The binder covers a stretch of β-strands, with neighbouring helices and loops, on a spore germination GerAC-like C-terminal domain-containing protein from Bacillales. It is a three-helix minibinder of 64 residues. All structures and outcomes here are computed, not measured.

Target: MRKSTFLILLCLLTGCSVQQQIDKVGMTDTVAIDAAYDSKGNPSETEMSVAASIPKAGGLQGRTVEIVQTTASSPKEARAIFTRKSDKALVIGQLRCLLIGKELAKQGIFRLLDSYRRDSAVGERLKIVIVSGNSVDLLTKKYPQHGLIGTKINLMLEQQFKTHEAPNITLYSFVRDYYDDSVDPVVPLIMIKKDDVEMDGIALMKKDRYVGKIPSDQAVFFEMLHKNADNGTIHIDFIEHSTGKKESALISAIDSKRMVQVLSANEDDEHLKINILVKLDGIILEYSGMKTFSEKEERLALNEDLSKAIQTQLEAIIRLVQRTGADNLGIGTYVQNQVSYGKWKSLHWDDIYPHANIQVNVETQIRDYGMIR

Starting binder, the first working design: MDKKMTRKELFKEMFKLWDKYLKAGGKGNDPDDRGARINRAFRAFLNKKERERFDELMEELFKR

Computed backbone of the complex, before any changes:
Amino acid sequence: MRKSTFLILLCLLTGCSVQQQIDKVGMTDTVAIDAAYDSKGNPSETEMSVAASIPKAGGLQGRTVEIVQTTASSPKEARAIFTRKSDKALVIGQLRCLLIGKELAKQGIFRLLDSYRRDSAVGERLKIVIVSGNSVDLLTKKYPQHGLIGTKINLMLEQQFKTHEAPNITLYSFVRDYYDDSVDPVVPLIMIKKDDVEMDGIALMKKDRYVGKIPSDQAVFFEMLHKNADNGTIHIDFIEHSTGKKESALISAIDSKRMVQVLSANEDDEHLKINILVKLDGIILEYSGMKTFSEKEERLALNEDLSKAIQTQLEAIIRLVQRTGADNLGIGTYVQNQVSYGKWKSLHWDDIYPHANIQVNVETQIRDYGMIR
Amino acid sequence: MDKKMTRKELFKEMFKLWDKYLKAGGKGNDPDDRGARINRAFRAFLNKKERERFDELMEELFKR
């Protein structure tokens, strides 16, 4: 009788414990981190501002989220503080997005990212995003049209990546680029705009430090220089060949292929020449002019005018990137692969890149003019 | 006639060599590579005469 009573009591204790553990887990979805400042407005050397979003389990289909925030000396300390104040054990195995404020990004983010990389619970596919302003403010702000801003951010980044308007940057890909002396990383840049969150472009990093951006309306042109792109949409203003007047076109279903070639890499630095060739085709959805493109000469002239206008845009982006001193297009990877290791080291690529002789050449072919009248 | 090629003709001829590489099973994109290995593979695919021709076309385009 005593042994049976003890066995029954033991079964009851285990049953209750299992149920409470399941109900007491909070799965952190998004973390936001910013620089912290002392009372004089100077950046803190020891503290950072941290917020986390935790979707409620069994809630209204992820429409409700708990937001926690603190100042702490590290992300792990912040998580410990949140856990001590919560009725839930907070886990980061489902962390999808890390938001980093621009001011912190200017100071360098590698130590922060390395902390997450060394955590065995964190997936290497964690998205890395920079916020133009304060990332904690972005995460904690109330959005009347969005109950779950972390979900909106994640979906927005996925859509922008599919249309080549934002890079897909993970913890893995950022750390890979950080350790590569022939390239500098990029990161998606977002901002608060009124009561919503929008893209603010592409953050340009020199190693782990924010040094500039590509504006949102130029992001697709940057991506055309950065990789081959299929599907997407371009708005382009151009000078019409025969009239000298400004016209515009919306080009969709694009197929953009590029080649990067290096000439004279084994000669002295003055003979180093880089040529970027971009072959673009697509369809016209909208056109501001009066042409119908029924005649071959009109179609050929359009292709030439578009090529010139797109080339001008790409040239401006190349100069913008060179002015930061960061090789965010990875031109250095092509140079490194054409020379000996000894030649590569002697080049001091960081000193050459800002003034490297880079030429871009664009050829555009429109496949279909839609129902242009 | 030994007329100087137009920008468009130079561009077209260079992309014919690229398309030949792709048709032969060459990779045109690799998400884990910025294109450095792809560029090396393309140039290795070209024989010596083709590579010299490609570089000649590049120099002519660069003068423009």
């Amino acid at each position: 009788m005593r042994k049976s009573t003890f066995l029954i009591l033991l079964c009851l204790l285990t049953g209750c414990s299992v149920q409470q553990q399941i109900d007491k887990v909070g799965m952190t979805d998004t973390v936001a981190i910013d620089a912290a400042y002392d009372s004089k407005g100077n950046p803190s050397e020891t503290e950072m501002s941290v917020a986390a979003s935790i979707p409620k389990a069994g809630g209204l289909q992820g429409r409700t989220v708990e937001i926690v925030q603190t100042t702490a000396s590290s992300p792990k300390e912040a998580r410990a503080i949140f856990t001590r104040k919560s009725d839930k054990a907070l886990v980061i195995g489902q962390l999808r997005c890390l938001l980093i404020g621009k001011e912190l990004a200017k100071q360098g983010i590698f130590r922060l990212l390395d902390s997450y990389r060394r955590d065995s619970a964190v997936g290497e596919r964690l998205k890395i995003v920079i916020v133009s302003g304060n990332s904690v403010d972005l995460l904690t702000k109330k959005y009347p049209q969005h109950g779950l801003i972390g979900t909106k951010i994640n979906l927005m980044l996925e859509q922008q990546f599919k249309t080549h308007e934002a890079p897909n940057i993970t913890l893995y890909s950022f750390v890979r680029d950080y350790y590569d002396d022939s390239v500098d990383p990029v990161v998606p840049l977002i901002m608060i705009k009124k009561d919503d969150v929008e893209m603010d472009g592409i953050a340009l990093m020199k190693k782990d430090r924010y040094v500039g951006k590509i504006p949102s309306d130029q992001a697709v042109f940057f991506e055309m220089l950065h990789k081959n792109a299929d599907n997407g949409t371009i708005h382009i203003d151009f000078i019409e060949h025969s009239t000298g007047k400004k016209e515009s076109a919306l080009i969709s279903a694009i197929d953009s292929k590029r080649m990067v070639q290096v000439l004279s890499a084994n000669e002295d630095d003055e003979h180093l020449k880089i040529n970027i060739l971009v072959k673009l085709d697509g369809i016209i959805l909208e056109y501001s002019g009066m042409k119908t493109f029924s005649e071959k000469e009109e179609r050929l002239a359009l292709n030439e005018d578009l090529s010139k206008a797109i080339q001008t845009q790409l040239e401006a982006i190349i100069r913008l990137v060179q002015r930061t001193g960061a090789d965010n297009l990875g031109i250095g990877t092509y140079v490194q692969n054409q020379v000996s290791y000894g030649k590569w080291k002697s080049l001091h690529w960081d000193d050459i890149y800002p003034h490297a002789n880079i030429q871009v050449n664009v050829e555009t072919q429109i496949r279909d003019y839609g129902m242009i009248r | 006639m030994d007329k100087k090629m137009t920008r468009k003709e130079l561009f077209k001829e260079m992309f014919k060599l690229w398309d030949k590489y792709l048709k032969a099973g060459g990779k045109g994109n690799d998400p884990d590579d910025r294109g450095a290995r792809i560029n090396r593979a393309f140039r290795a695919f070209l024989n010596k005469k083709e590579r010299e021709r490609f570089d000649e076309l590049m120099e002519e385009l660069f003068k423009r």

## Mutant 1: F62T

Q: Binder Phe62, in helix 3, rests against the target's Lys273, Asn275 and Asn357 and Gln359. Which way, if any, would F62T move predicted binding?

A: Neither way. Thr62 only grazes Asn275, but binder Asp19 gains a salt bridge to target Lys257, which may compensate. Phe62 stays.

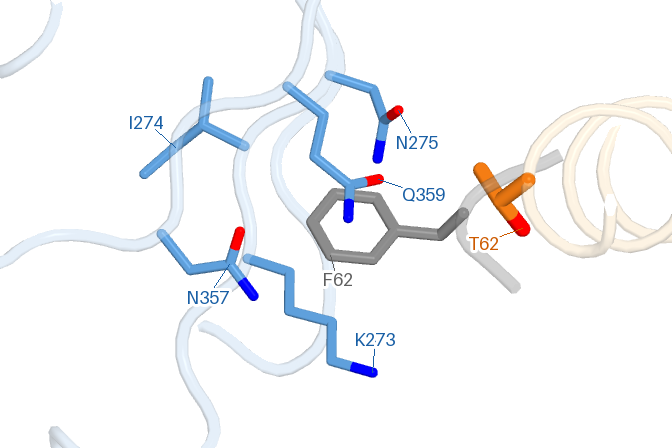
F62T near target Lys273, Asn275 and Gln359, with the old side chain gray, the new one orange and target residues blue. These views use one predicted model apiece and draw its polar contacts as dashes; the text counts only contacts that most of the models share.

## Mutant 2: R7E, K8Y, N39W

Q: Binder Arg7 hydrogen-bonds to target Asn361, Lys8 contacts Glu363, and Asn39 meets Gln261 and Tyr334. Do these mutations tighten or loosen the modelled complex?

A: They loosen it and are dropped. The binder cannot be placed reliably, and no single mutation can be blamed.

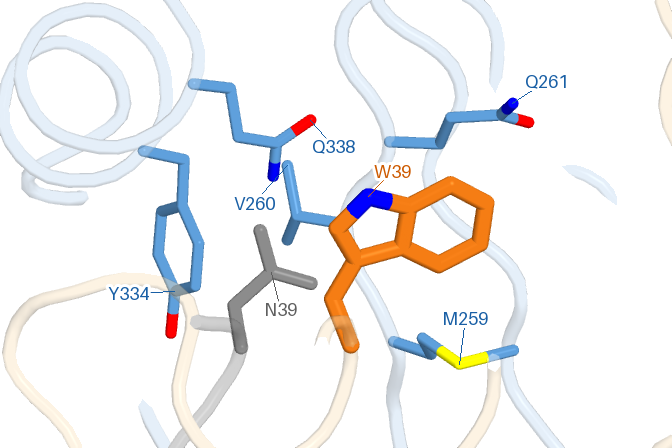
N39W near target Gln261 and Tyr334.

## Mutant 3: K8Q, G35E, A36Q

Q: Binder Lys8 contacts target Glu363, while in helix 2 Gly35 brushes Tyr334 and Ala36 sits against Thr333. How would you describe this trio's predicted impact?

A: Strongly negative, so it is discarded. Larger side chains may crowd helix 2, but with no dependable structure that is a guess.

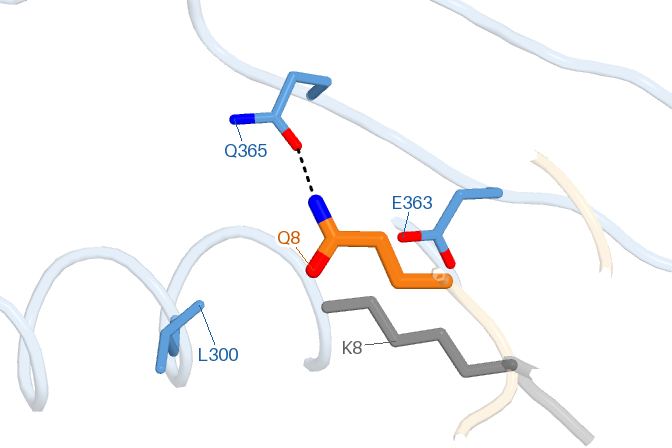
K8Q near target Leu300, Glu363 and Gln365.

## Mutant 4: A36L

Q: Binder Ala36 sits against target Thr333. Would ordering A36L give me a better binder?

A: No, a worse one is predicted. Leu36 hardly reaches target Asn337, and binder Asn39 and Arg40 lose their hydrogen bonds. Alanine, which stays, probably lets helix 2 lie closer.

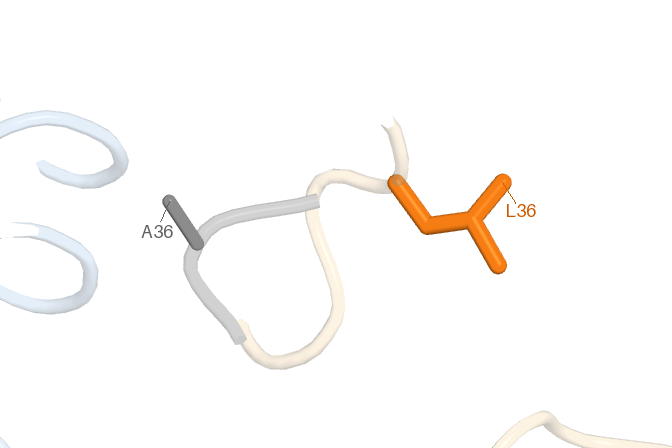
A36L, with the old binder laid onto the new pose and no target residue close enough to draw.

## Mutant 5: R40F

Q: Binder Arg40, in helix 2, hydrogen-bonds to target Asn337. Does the R40F mutant hold on more tightly?

A: Seemingly not; its modelled grip loosens. Phe40 only skims Asn337, so the rigid ring apparently offers little in place of the bond. Arg40 remains.

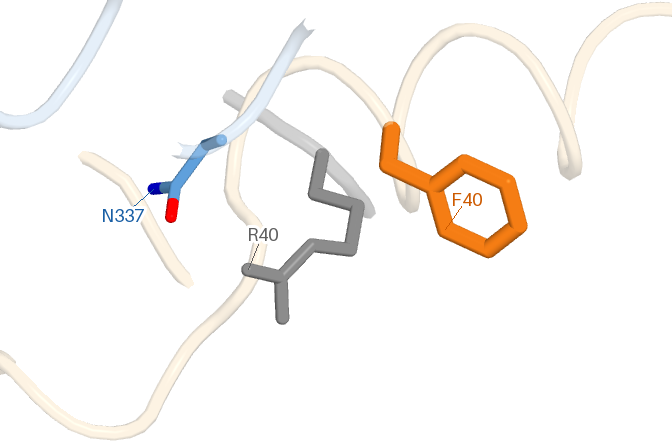
R40F beside target Asn337.

## Mutant 6: F62Q

Q: Binder Phe62 spans the target's strands from Lys273 to Gln359. In what direction would F62Q move predicted binding?

A: Downward, so Phe62 stays. Gln62 lies against target Leu263 and Asn275 and loses the backbone hydrogen bond to Gln359. Threonine gives up even more without penalty, so these contacts do not explain the drop.

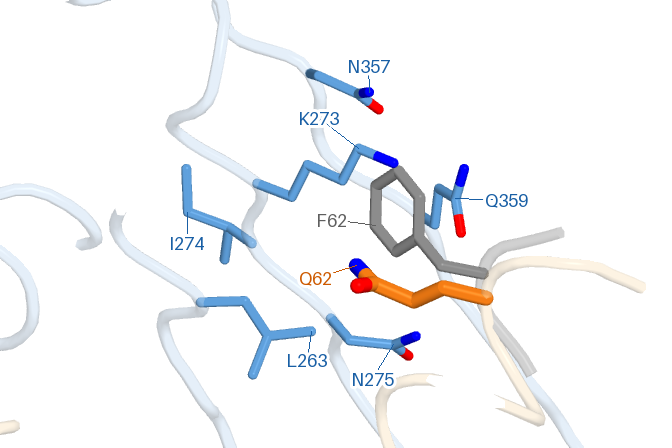
F62Q near target Leu263, Asn275 and Gln359.

## Mutant 7: F42Y

Q: Binder Phe42, in helix 2, just reaches target Met259. Does F42Y tighten or loosen the modelled complex?

A: It loosens it greatly, leaving no trustworthy pose. The added hydroxyl may be buried without a partner. Phe42 is kept.

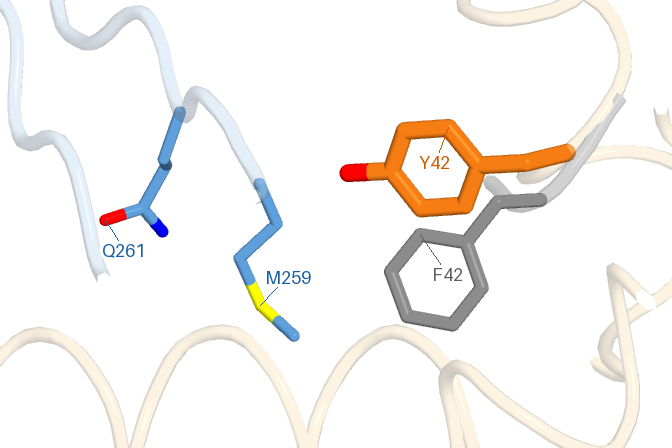
F42Y near target Met259 and Gln261.

## Mutant 8: P31N, D32E, M58F

Q: In the binder's loop, Pro31 grazes target Arg176 and Asp32 forms a salt bridge with it. In helix 3, Met58 covers Gln261 and Leu263. What is the predicted impact of mutating all three?

A: Negligible, most likely, and none is kept. The binder shifts: Asn31 makes only glancing contact, Glu32 pairs with target Arg125, and Phe58 spreads over Met259 and Leu277. Lost helix 1 packing may cancel the gains.

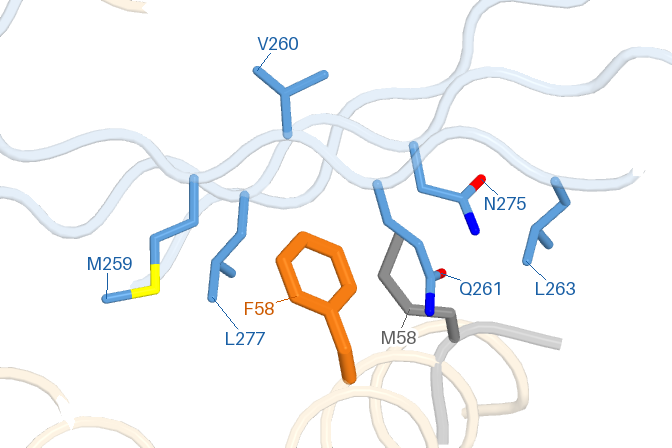
M58F near target Met259, Gln261 and Leu277.

## Mutant 9: G28E

Q: Binder Gly28, in the loop, hydrogen-bonds through its backbone to target Asn228. Would ordering G28E give me a better binder?

A: Yes, a better one is predicted, and it becomes the working design. Glu28 keeps that bond, packs against Asn228 and forms a salt bridge with target Lys257. This pairing probably anchors the loop, although binder Asp19 loses its bridge to target Lys279.

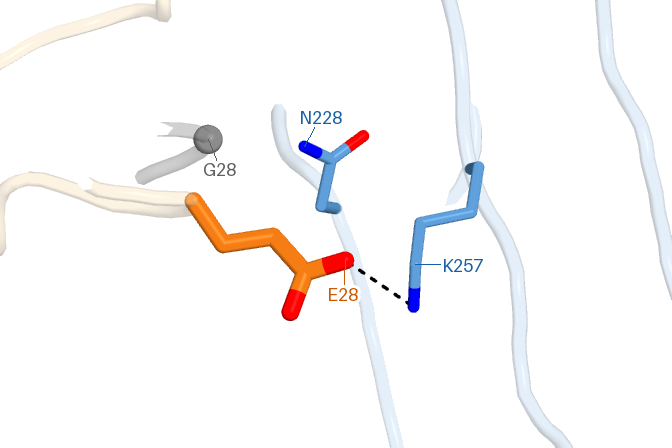
G28E with target Asn228 and Lys257.

## Mutant 10: N39E

Q: Binder Asn39 leans on target Tyr334. Does the N39E mutant hold on more tightly?

A: Seemingly not; its modelled grip stays similar. Glu39 leans on the same ring, and its charge finds no partner. Asn39 stays.

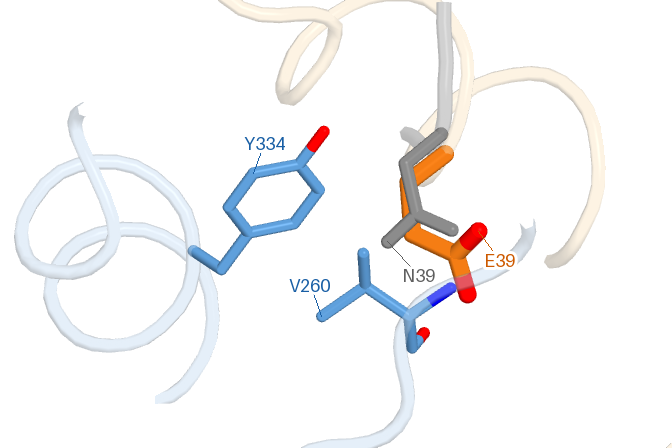
N39E near target Val260 and Tyr334.

## Mutant 11: F15W, N29E, M58E

Q: Binder Phe15 covers target Lys257, Met259, Leu277 and Lys279, Asn29 hydrogen-bonds to Asn228's backbone, and Met58 meets Met259, Gln261 and Leu277. Which way would these mutations move predicted binding?

A: Downward, so they are dropped. Trp15 and Glu58 both leave target Leu277, though Glu58 bonds to Asn275. Glu29 and binder Glu28 lose their hold on target Asn228. Weaker hydrophobic packing or a looser loop could be responsible.

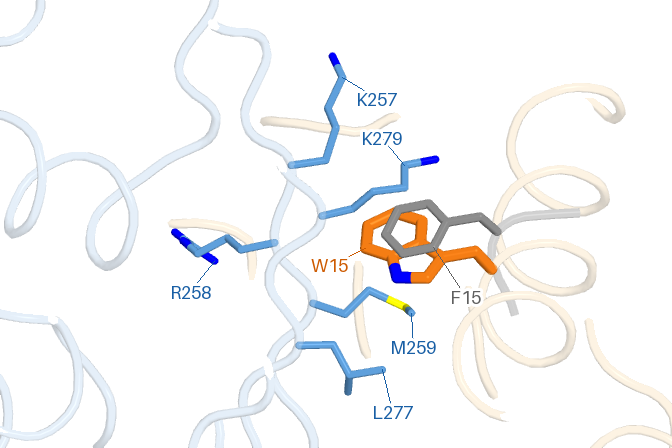
F15W near target Lys257, Met259, Leu277 and Lys279.

## Mutant 12: D55Q

Q: Binder Asp55, in helix 3, hydrogen-bonds to target Gln261 through both side chain and backbone. Does D55Q tighten or loosen the modelled complex?

A: It loosens it sharply, and the binder's placement becomes uncertain. The longer, neutral glutamine may be unable to reproduce that bonding. Asp55 stays.

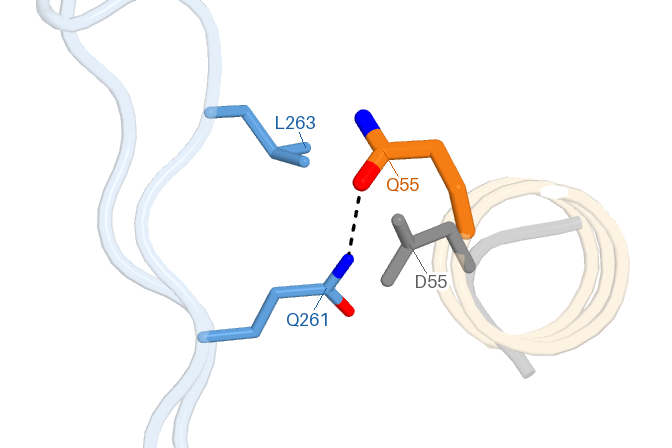
D55Q near target Gln261 and Leu263.

## Mutant 13: E59K

Q: Binder Glu59, in helix 3, scarcely reaches target Gln261. What is the predicted impact of E59K?

A: Positive, most likely, and it joins the working design. Lys59 has no consistent target contact, so the effect looks indirect. In the loop, binder Asp33 and Arg34 gain salt bridges to target Lys227 and Asp180, respectively.

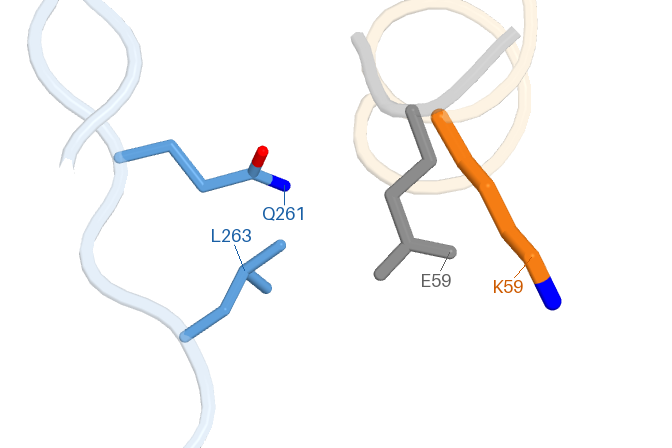
E59K near target Gln261 and Leu263.

## Mutant 14: M14I, G35M, R40M

Q: Binder Met14 contacts target Leu277, Gly35 brushes Arg258 and Tyr334, and Arg40 bonds to Asn337. Would ordering this mutant give me a better binder?

A: Yes, by prediction, and all three mutations enter the working design. Ile14 packs against target Met259 as well as Leu277, Met35 against Lys227, and Met40 against Asn337. Broader nonpolar contact plausibly helps, but the credit cannot be divided.

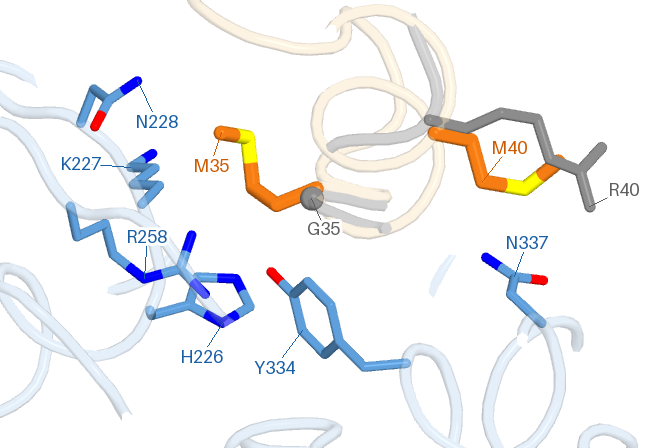
G35M and R40M near target Lys227, Tyr334 and Asn337.

## Mutant 15: R7H

Q: Binder Arg7, in helix 1, hydrogen-bonds to target Asn361 and Val362's backbone. Does the R7H mutant hold on more tightly?

A: Seemingly not; its predicted grip is similar. His7 bonds to target Asn361 and Glu363, apparently an even trade. Arg7 stays.

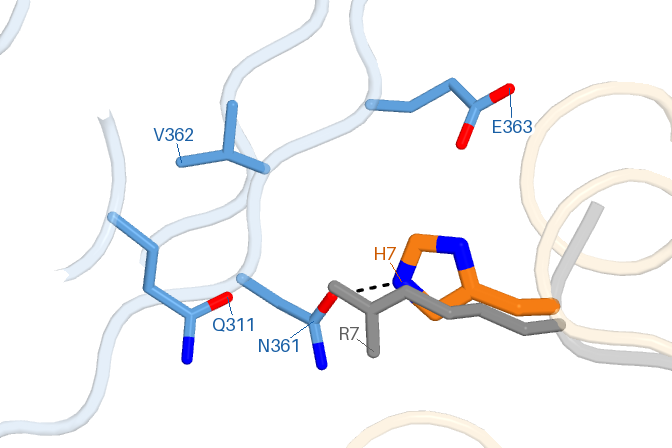
R7H near target Asn361, Val362 and Glu363.

## Mutant 16: F15H

Q: Binder Phe15 covers target Lys257, Met259, Leu277 and Lys279. Which way, if any, would F15H move predicted binding?

A: It stays put. His15 retains the contacts with Met259 and Lys279, which may be enough. Phe15 remains.

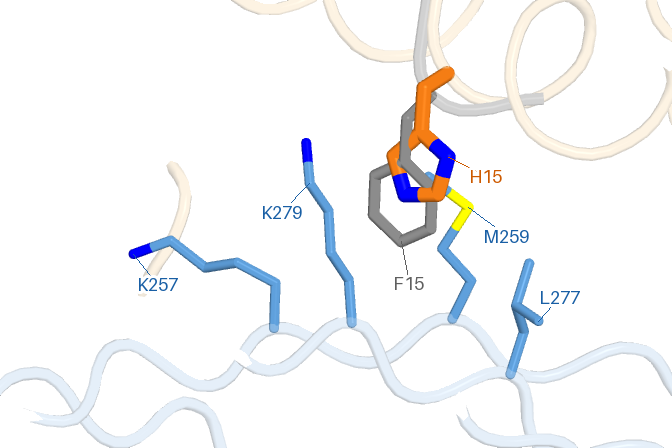
F15H near target Met259 and Lys279.

## Mutant 17: F11H

Q: Binder Phe11, in helix 1, lies over target Leu277, Asn361, Val362 and Glu363. Does F11H tighten or loosen the modelled complex?

A: Neither, so Phe11 stays. His11 covers much the same patch and hydrogen-bonds to Asn361, perhaps offsetting its lower hydrophobicity.

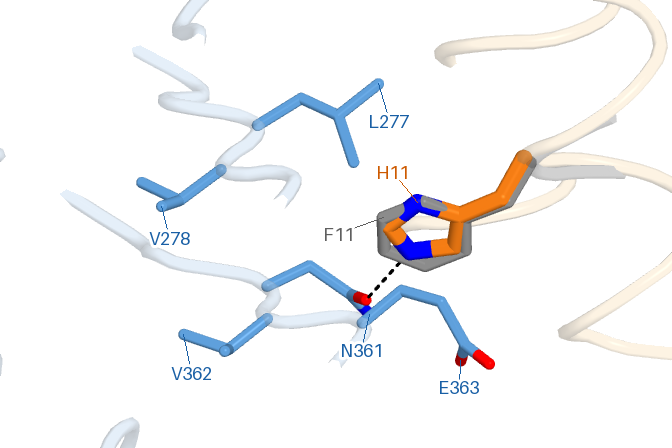
F11H near target Leu277, Asn361 and Glu363.

## What this target wants

The best design is mutant 14, carrying M14I, G28E, G35M, R40M and E59K. It is predicted to bind far better than the start, with a confidently modelled interface.

Final binder: MDKKMTRKELFKEIFKLWDKYLKAGGKENDPDDRMARINMAFRAFLNKKERERFDELMKELFKR

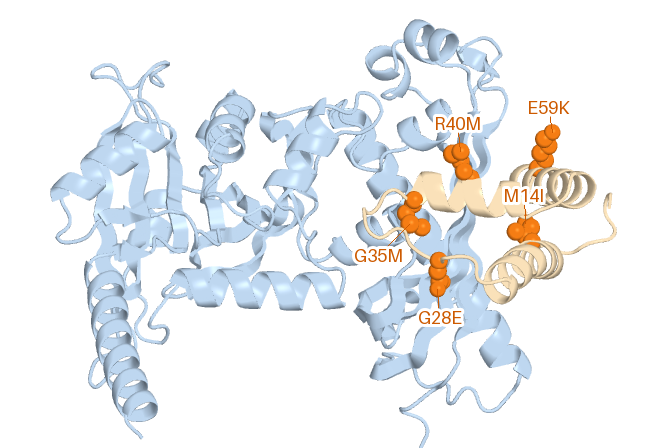
The final complex, with the target pale blue, the binder pale orange and side chains that differ from the start as orange spheres.

The predictions favor nonpolar cover over the target's strands around Met259 and Leu277, supplied by binder Phe11, Ile14, Phe15, Trp18, Phe42, Phe54, Met58, Leu61 and Phe62. Histidine is tolerated at binder position 7, 11 or 15, and threonine at 62.

Around that patch, they favor matched polar partners: binder Arg7 for target Asn361, Asp55 for Gln261, Glu28 for Lys257, Asp33 for Lys227, and Arg34 for Asp177 and Asp180. Lysine is preferred to glutamate at binder position 59. Helix 2 fares best with a small Ala36 and flexible methionines at 35 and 40, though the methionines are supported only together with Ile14.

Above all, the predictions argue against tyrosine at binder position 42 and glutamine at 55. They also disfavor leucine at 36, phenylalanine at 40 and glutamine at 62.